# Editing a minibinder against an Endozoicomonas methyltransferase

Target, a methyltransferase from Endozoicomonas (possibly a single domain of it): MAIIDILPSNLSGNVMELGCGWGHLIPMLREKYPDNKIEFWERSPIPATFTRVVYGIDVKRKDFFDANYSNAELIICYLFPDGMKRIETDIIPQLPKGCWVLTHTFSLSGRKPVQVIKADDLYKTPVYLYQIL

Starting minibinder: SPSPSAEAARAYAIYAALQEIAEMLEEEEEDSEDESEEEAAYYRMLRRRFRALLRRYRRLLRRYEEGEEDISDILEELQELLDAFPSQPAQV

Computed backbone of the complex, before any changes:
């Protein structure tokens, strides 16, 4: 089962990738959400430059802890464990009711996922899907 | 769909950006005296892969410049090369 298959359909609000890195998820996100506003956040200048040029997109170079989450419908993050703890403490409480959160590799320790899948890669990497109730 | 001249301009703009990134990575090597052994190994790998990426990218552009392939075919190979670049978790 692929990540694109568990992502929610028919979103009308903002999709936000927090820490898009070198842009490896961008082709999939653009395929799934061709008509949505998708924000890509990456603070590190080197990966952000690569991603902006290679995929032809705007990359927000600011701290995503300062972003406006009031219209978020889907959050996607693949962060190191310390970053995941900060997300759970500082961002998750801001998310609107019904917002989806997808995490790659690392879970939100204080929440029960709606769905867990194994990515179709060599290592069967876990991907977690949550919904804010 | 973009025109062939726009496609070529994009391919060269990407090449220029890759050259800038490679230069940035070389500058980090010169300035990074206290990085951990793990960080040092990561940046060495990244520099090596970027140098290889630049060489391969330039070789593909040369095939186009010499009339050996159409820009459309080269773009597919260029995109496959870029997409093979490794991913890592993002920094907070």
């Amino acid at each position: 089962m692929a990540i694109i298959d568990i992502l929610p359909s028919n979103l009308s609000g903002n999709v936000m990738e927090l820490g898009c890195g070198w842009g490896h998820l961008i082709p999939m996100l653009r395929e799934k959400y061709p008509d949505n506003k998708i924000e890509f956040w990456e603070r590190s200048p080197i990966p952000a430059t690569f991603t902006r040029v290679v995929y032809g997109i705007d990359v927000k170079r600011k701290d995503f802890f300062d972003a406006n989450y009031s219209n978020a419908e889907l959050i996607i993050c693949y962060l190191f464990p310390d970053g995941m703890k900060r997300i759970e403490t500082d961002i998750i409480p801001q998310l609107p009711k019904g917002c989806w959160v997808l995490t790659h590799t690392f879970s939100l320790s204080g929440r029960k996922p709606v769905q867990v899948i194994k990515a179709d890669d060599l290592y069967k990497t876990p991907v977690y899907l949550y919904q804010i109730l | 769909s973009p025109s062939p001249s726009a496609e070529a301009a994009r391919a060269y703009a990407i090449y220029a950006a890759l050259q800038e990134i490679a230069e940035m990575l070389e500058e980090e090597e010169e300035d990074s005296e206290d990085e951990s052994e793990e960080e040092a190994a990561y940046y060495r790998m990244l520099r090596r892969r970027f140098r290889a990426l630049l060489r391969r990218y330039r070789r593909l552009l040369r095939r186009y410049e010499e009339g050996e392939e159409d820009i459309s075919d080269i773009l597919e190979e260029l995109q496959e090369l870029l997409d093979a670049f490794p991913s890592q978790p993002a920094q907070v």

All structures and binding effects described here are computed predictions, not laboratory measurements.

## 1. p.Arg10Phe

Arg10, in the binder's first helix, forms a hydrogen bond to the backbone of target Val54. What happens when phenylalanine takes its place?

Prediction: The effect is negative, and the starting sequence remains the working design. The variant cannot be placed reliably on the target, so its contacts are unknown. A phenylalanine side chain cannot donate that hydrogen bond, which may be part of the cost.

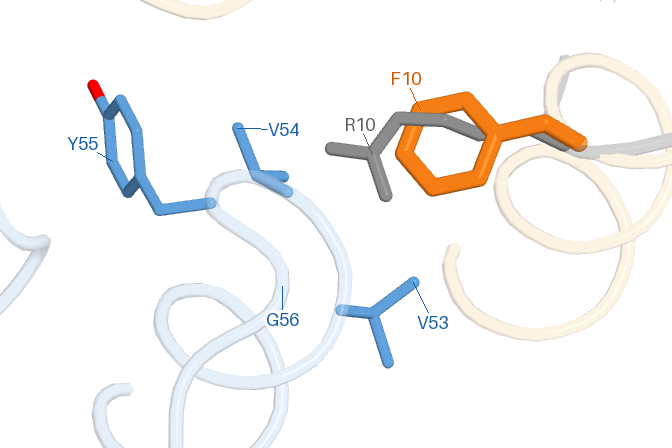
p.Arg10Phe laid onto the earlier design's pose, with the old side chain in gray, the new one in orange, and target Val53, Val54, Tyr55 and Gly56 in blue. Here and below, any dashes link polar atoms that lie close in one sampled model; some don't hold up in repeat predictions, and the text doesn't count them.

## 2. p.Gln91Thr

Binder Gln91, at the end of helix 3, has no lasting contact with the target. Does the shorter, branched threonine make a difference?

Prediction: The effect is neutral, so the edit is left out. Thr91 meets target Phe80, and binder Ala90 gains a backbone hydrogen bond to the same residue. Meanwhile, binder Phe50 loses target Trp22, so gains and losses may cancel.

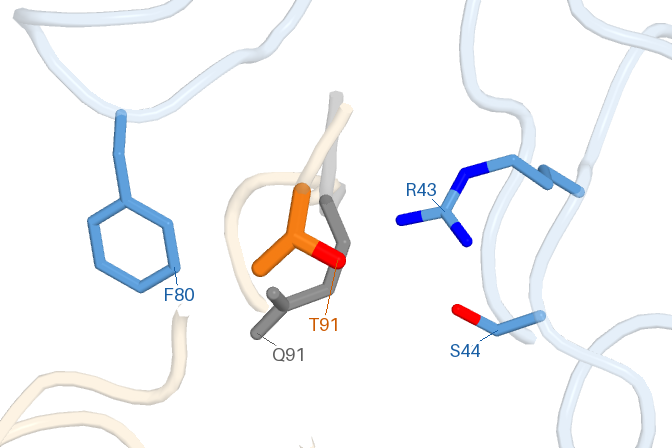
p.Gln91Thr with target Arg43, Ser44 and Phe80.

## 3. p.Leu25Ile

Leu25, in binder helix 1, rests against target Ile46. Does it matter if isoleucine moves the side chain's branch closer to the backbone?

Prediction: The effect is positive, and Ile25 enters the working design. Its partner is still target Ile46, so the contacts alone do not explain the gain. The new shape may simply fit that nonpolar neighbor more closely.

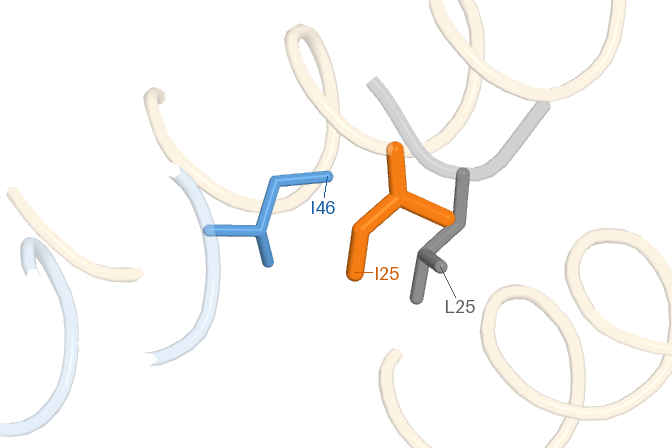
p.Leu25Ile beside target Ile46.

## 4. p.Leu82Glu

In binder helix 3, Leu82 lies against target Phe50 and Val54. How does a negatively charged glutamate fare here?

Prediction: A strongly negative effect means Leu82 stays. No dependable bound arrangement emerges for this variant. A likely reason is that burying a carboxylate strips away its water, and these hydrophobic target side chains offer no polar partner in return.

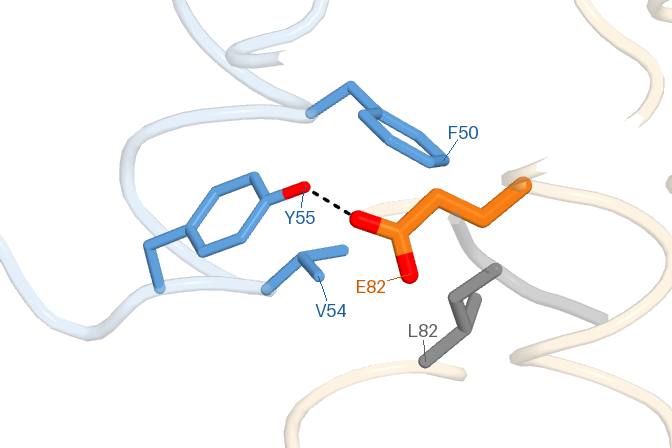
p.Leu82Glu with target Phe50, Val54 and Tyr55.

## 5. p.Ile21Val

Binder Ile21 reaches from helix 1 to target Thr49 and Phe50. What follows from trimming it by one carbon, to valine?

Prediction: The effect is negative, and the working design keeps isoleucine. Val21 still meets target Thr49 but loses target Phe50, suggesting that the extra carbon is needed to reach the aromatic ring.

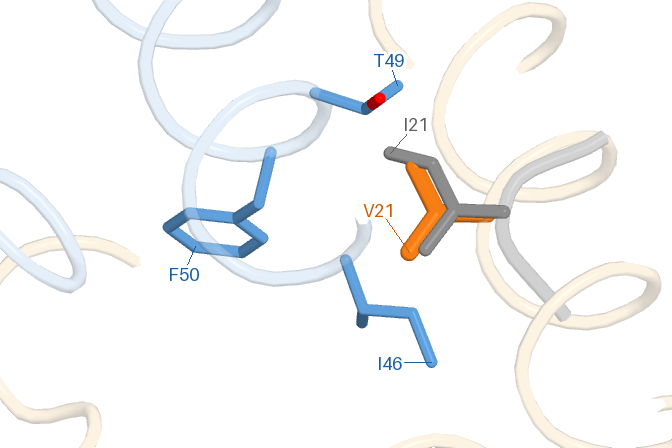
p.Ile21Val with target Ile46, Thr49 and Phe50.

## 6. p.Tyr43Trp

Tyr43, in binder helix 2, only grazes target Ile46. What does the broader ring system of tryptophan do?

Prediction: Little changes, and the edit is not adopted. Trp43 does make fuller contact with target Ile46, but binder helix 1 already covers part of that residue, so further coverage may add little.

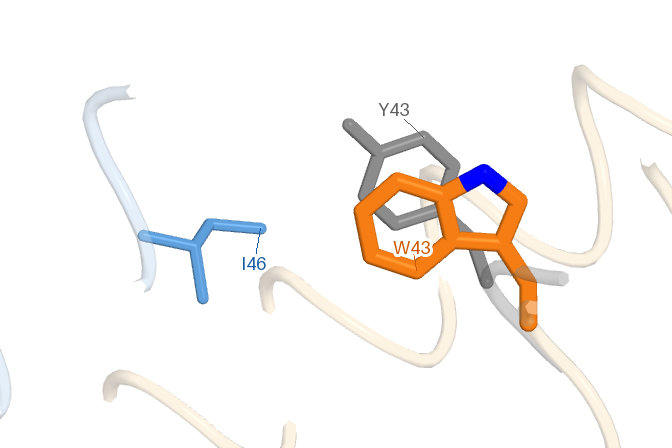
p.Tyr43Trp beside target Ile46.

## 7. p.Leu46Phe

Binder Leu46, also in helix 2, sits against target Trp22. How does the design respond to an aromatic side chain next to that tryptophan?

Prediction: The effect is large and negative, so Leu46 is retained. The variant's position on the target is too uncertain to assign contacts. Aromatic rings can pair well, but they need room and a suitable angle, and this spot may lack either.

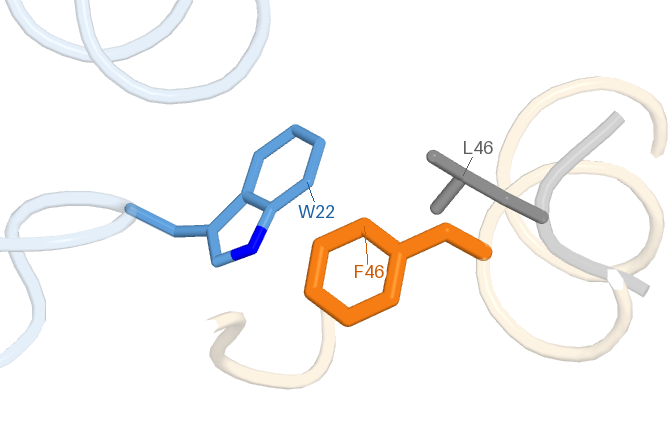
p.Leu46Phe laid onto the earlier design's pose, beside target Trp22.

## 8. p.Pro86Ala

Pro86 lies within binder helix 3 and makes only glancing contact with target Trp22. What comes of replacing it with alanine?

Prediction: The effect is positive, and Ala86 joins Ile25 in the working design. It nestles against target Trp22, His24 and Tyr55. Farther along the binder, Pro89 loses target Leu79 and Phe80, and Ala90 loses target Gly19. Alanine restores the backbone NH that proline lacks, which may let a more regular helix settle against the target.

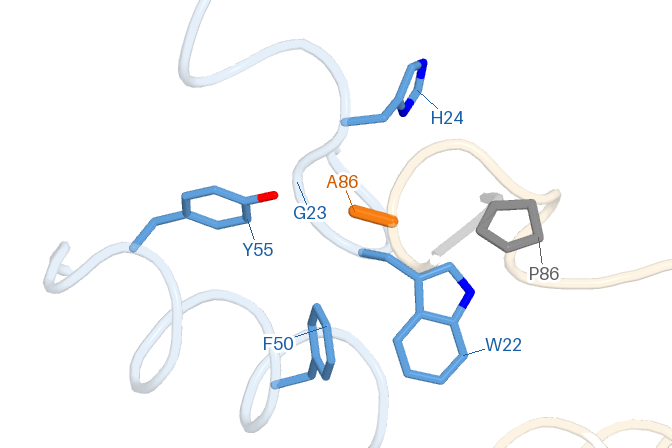
p.Pro86Ala, with the old binder laid onto the new pose, near target Trp22, His24 and Tyr55.

## 9. p.Glu28Gln

Glu28, in binder helix 1, leans on target Ile46. Glutamine is similar in size but uncharged, so does the charge matter?

Prediction: The outcome is essentially unchanged, and Glu28 stays. Gln28 only brushes target Ile46, which suggests that neither the charge nor the closeness of this contact is decisive.

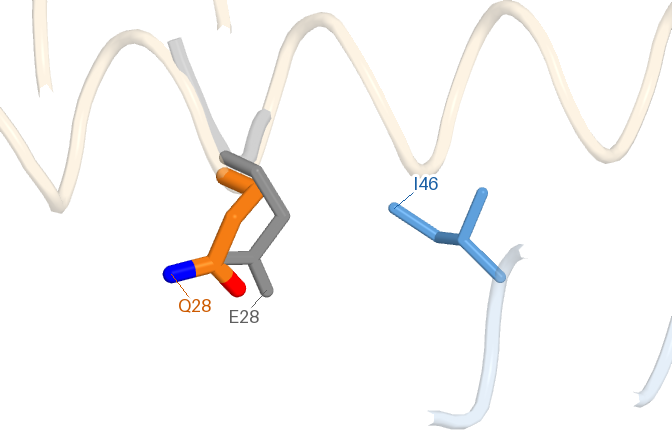
p.Glu28Gln beside target Ile46.

## 10. p.Ile21Thr

Binder Ile21 still contacts target Thr49 and Phe50. What happens with threonine, which is shaped like valine but carries a hydroxyl group?

Prediction: The effect is strongly negative, and the edit is dropped. Thr21 merely skims target Ile46 and Thr49. Binder Ala86 loses target Tyr55, while binder Pro89 regains target Leu79 and Phe80 and binder Ala90 regains target Gly19. Since threonine costs more than valine did, polarity probably adds to the penalty for short reach.

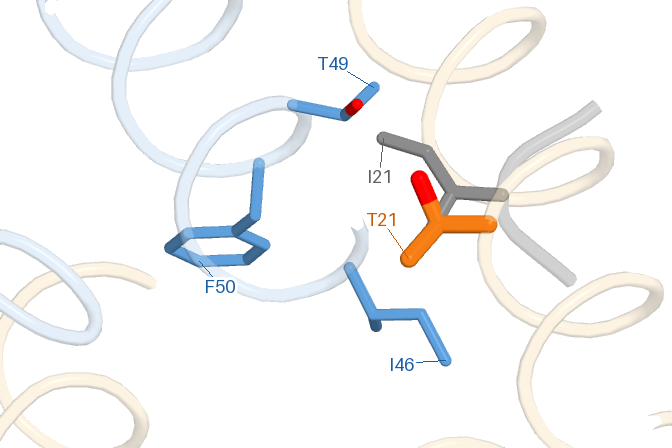
p.Ile21Thr with target Ile46, Thr49 and Phe50.

## 11. p.Ala86Arg

In helix 3, binder Ala86 touches target Trp22, His24 and Tyr55. How does a long, positively charged arginine compare?

Prediction: A large negative effect leaves alanine in place. Arg86 contacts target Phe50 and Tyr55 and forms a hydrogen bond to the latter, but it gives up target Trp22 and His24. Binder Asp83 also loses its own hydrogen bond to target Tyr55. The site appears to suit a small residue that lets the helix approach closely.

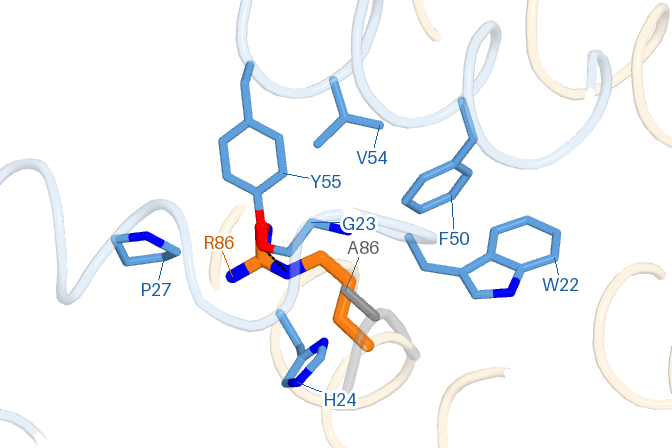
p.Ala86Arg among target Trp22, His24, Phe50 and Tyr55.

## 12. p.Ile21Phe

Back in helix 1, binder Ile21 lies against target Thr49 and Phe50. What does a larger hydrophobic residue, phenylalanine, bring?

Prediction: The effect is strongly negative, so Ile21 remains. Phe21 keeps the same partners, but binder Ala17 loses target Val53, and binder Ile25 and Glu28 lose target Ile46. The bulky ring probably props the helix away from the surface, at the expense of its neighbors.

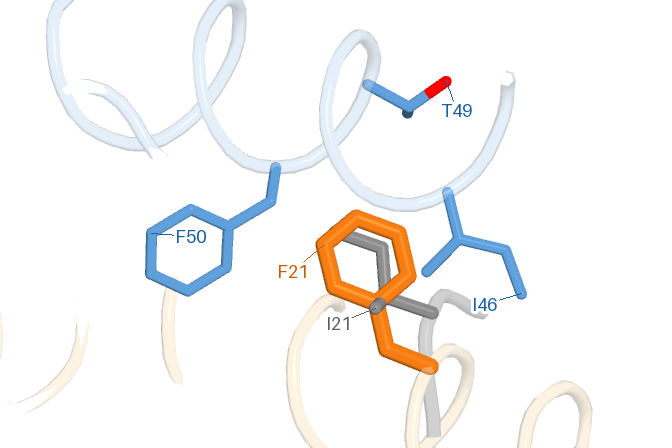
p.Ile21Phe with target Ile46, Thr49 and Phe50.

## 13. p.Phe85Tyr

Binder Phe85, in helix 3, meets the rings of target Trp22 and Phe50. Does adding a hydroxyl group alter anything?

Prediction: The effect is neutral, and phenylalanine is kept. Tyr85 has the same partners, so the ring seems to do the work while the hydroxyl is merely tolerated.

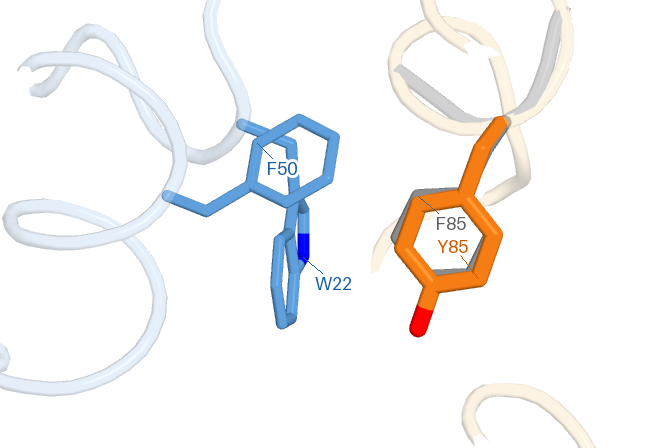
p.Phe85Tyr with target Trp22 and Phe50.

## 14. p.Gln79Met

Gln79, in binder helix 3, is only just in touch with target Val54 and Tyr55. What is the result of a flexible, nonpolar methionine here?

Prediction: The variant comes out about level and is set aside. Met79 and binder Ile14 both settle against target Val54, while binder Ala86 loses target Tyr55. The edit may redistribute contact without improving the overall fit.

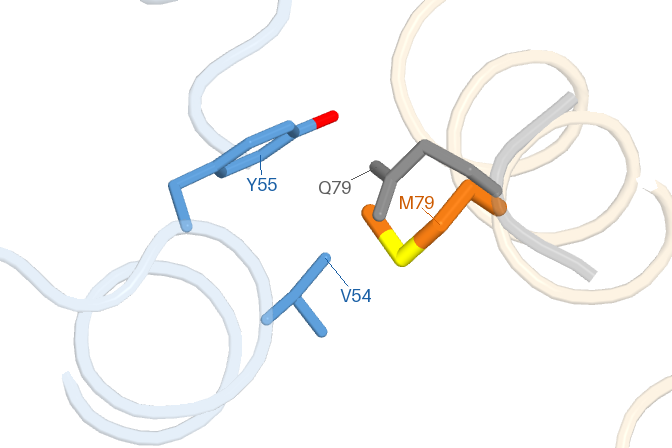
p.Gln79Met with target Val54 and Tyr55.

## 15. p.Phe50Met

The binder's Phe50, in helix 2, contacts the target's Phe50, which happens to share its number. What if the binder's ring becomes methionine?

Prediction: There is no appreciable effect, and the working design stays as it is. Binder Met50 makes only faint contact with target Phe50. The ring pairing appears dispensable, perhaps because binder helices 1 and 3 also surround that target residue.

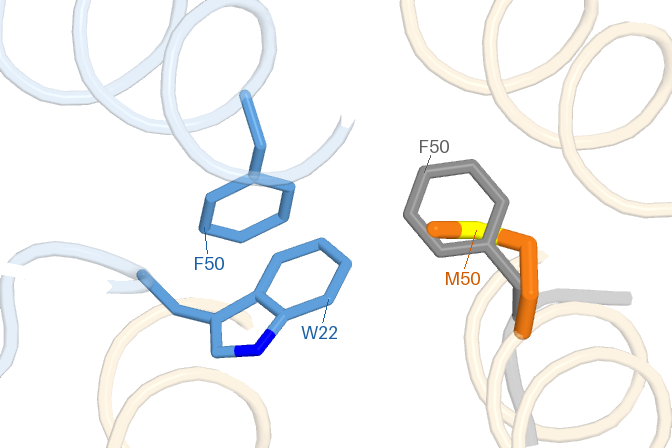
Binder edit p.Phe50Met with target Trp22 and Phe50.

## 16. p.Ile14Lys

Binder Ile14, in helix 1, scarcely reaches target Val53. How does lysine, longer and charged at its tip, behave here?

Prediction: The effect is positive, and Lys14 is carried forward with Ile25 and Ala86. It rests against target Val53, although binder Ala86 loses target Tyr55. Lysine's hydrocarbon stem can plausibly cover the valine while its charged end stays in polar surroundings.

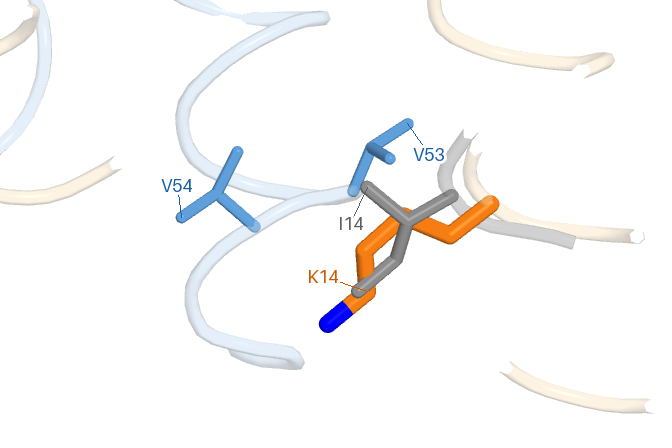
p.Ile14Lys with target Val53 and Val54.

## 17. p.Ile21Leu

Binder Ile21 continues to touch target Thr49 and Phe50. What about leucine, equal in size but differently branched?

Prediction: The effect is neutral, so isoleucine stays. Leu21 keeps those partners and adds target Ile46, while binder Leu18 gains target Val53. Taken with valine, threonine and phenylalanine, this suggests that the position needs a nonpolar side chain of about this volume, with branching less important.

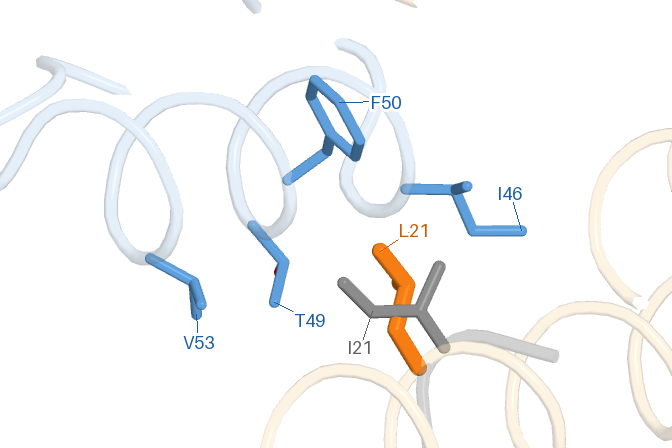
p.Ile21Leu with target Ile46, Thr49, Phe50 and Val53.

## 18. p.Pro89Met

In the working design, Pro89 sits near the end of helix 3 with no consistent target partner. What does methionine change?

Prediction: The effect is positive, and the edit is kept. Met89 reaches target Trp22, and binder Ala90 gains contact with target His24. Methionine's flexible, sulfur-containing chain suits an aromatic surface, and removing proline may also steady the helix. This variant does not separate those explanations.

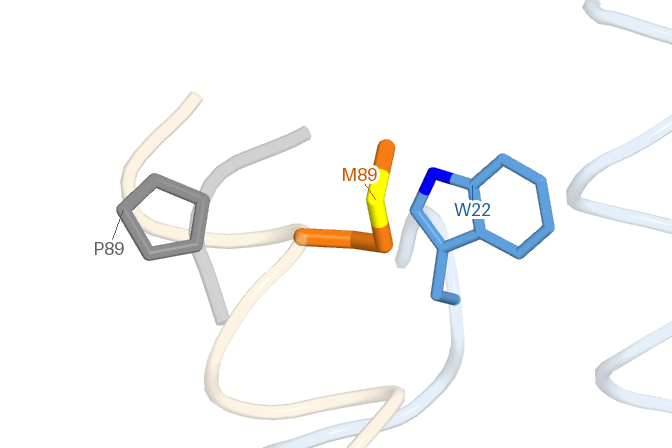
p.Pro89Met beside target Trp22.

## The resulting design

The best design overall carries p.Ile14Lys/p.Leu25Ile/p.Pro86Ala/p.Pro89Met. Relative to the start, the predicted effect is strongly positive, and the interface is modelled with confidence.

Final sequence: SPSPSAEAARAYAKYAALQEIAEMIEEEEEDSEDESEEEAAYYRMLRRRFRALLRRYRRLLRRYEEGEEDISDILEELQELLDAFASQMAQV

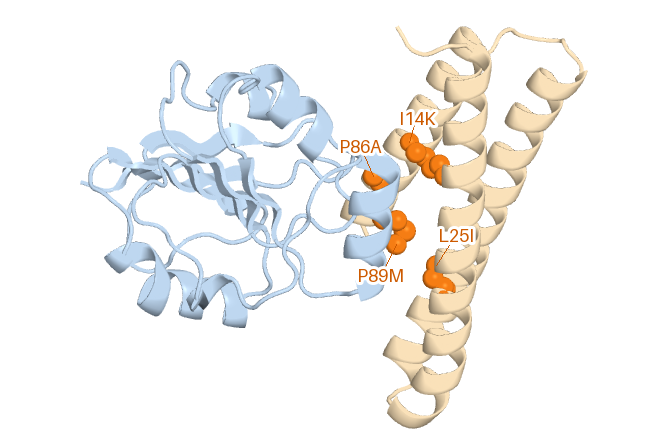
The whole final complex, with the target in pale blue, the binder in pale orange and the side chains that differ from the start as orange spheres.

## What this target wants from a binder

The predictions favor close, mostly nonpolar coverage of target Trp22, Ile46, Phe50, Val53 and Val54. At the center, binder Leu18, Ile21, Leu82 and Phe85 surround target Phe50. Binder position 21 does best with isoleucine or leucine, position 82 favors leucine over glutamate, and position 85 accepts phenylalanine or tyrosine.

Along binder helix 1, Met24 and Ile25 cover target Ile46, with isoleucine preferred to leucine at 25. Binder Ala17 and Lys14 meet target Val53, and in the final model the lysine also forms a hydrogen bond to the backbone of target Val54.

Around target Trp22 and His24, the predictions favor leucine at binder position 46, a small alanine at 86 and methionine at 89, the last two in place of prolines. Nearby, binder Asp83 supplies a hydrogen bond to target Tyr55.

On the binder, the predictions disfavor shorter, polar or aromatic replacements at 21, phenylalanine at 10 or 46, glutamate at 82 and arginine at 86. Extra contact from positions 43, 79 or 91 brings no clear predicted benefit, so matching size and polarity at the center appears to matter more than simply touching more of the target.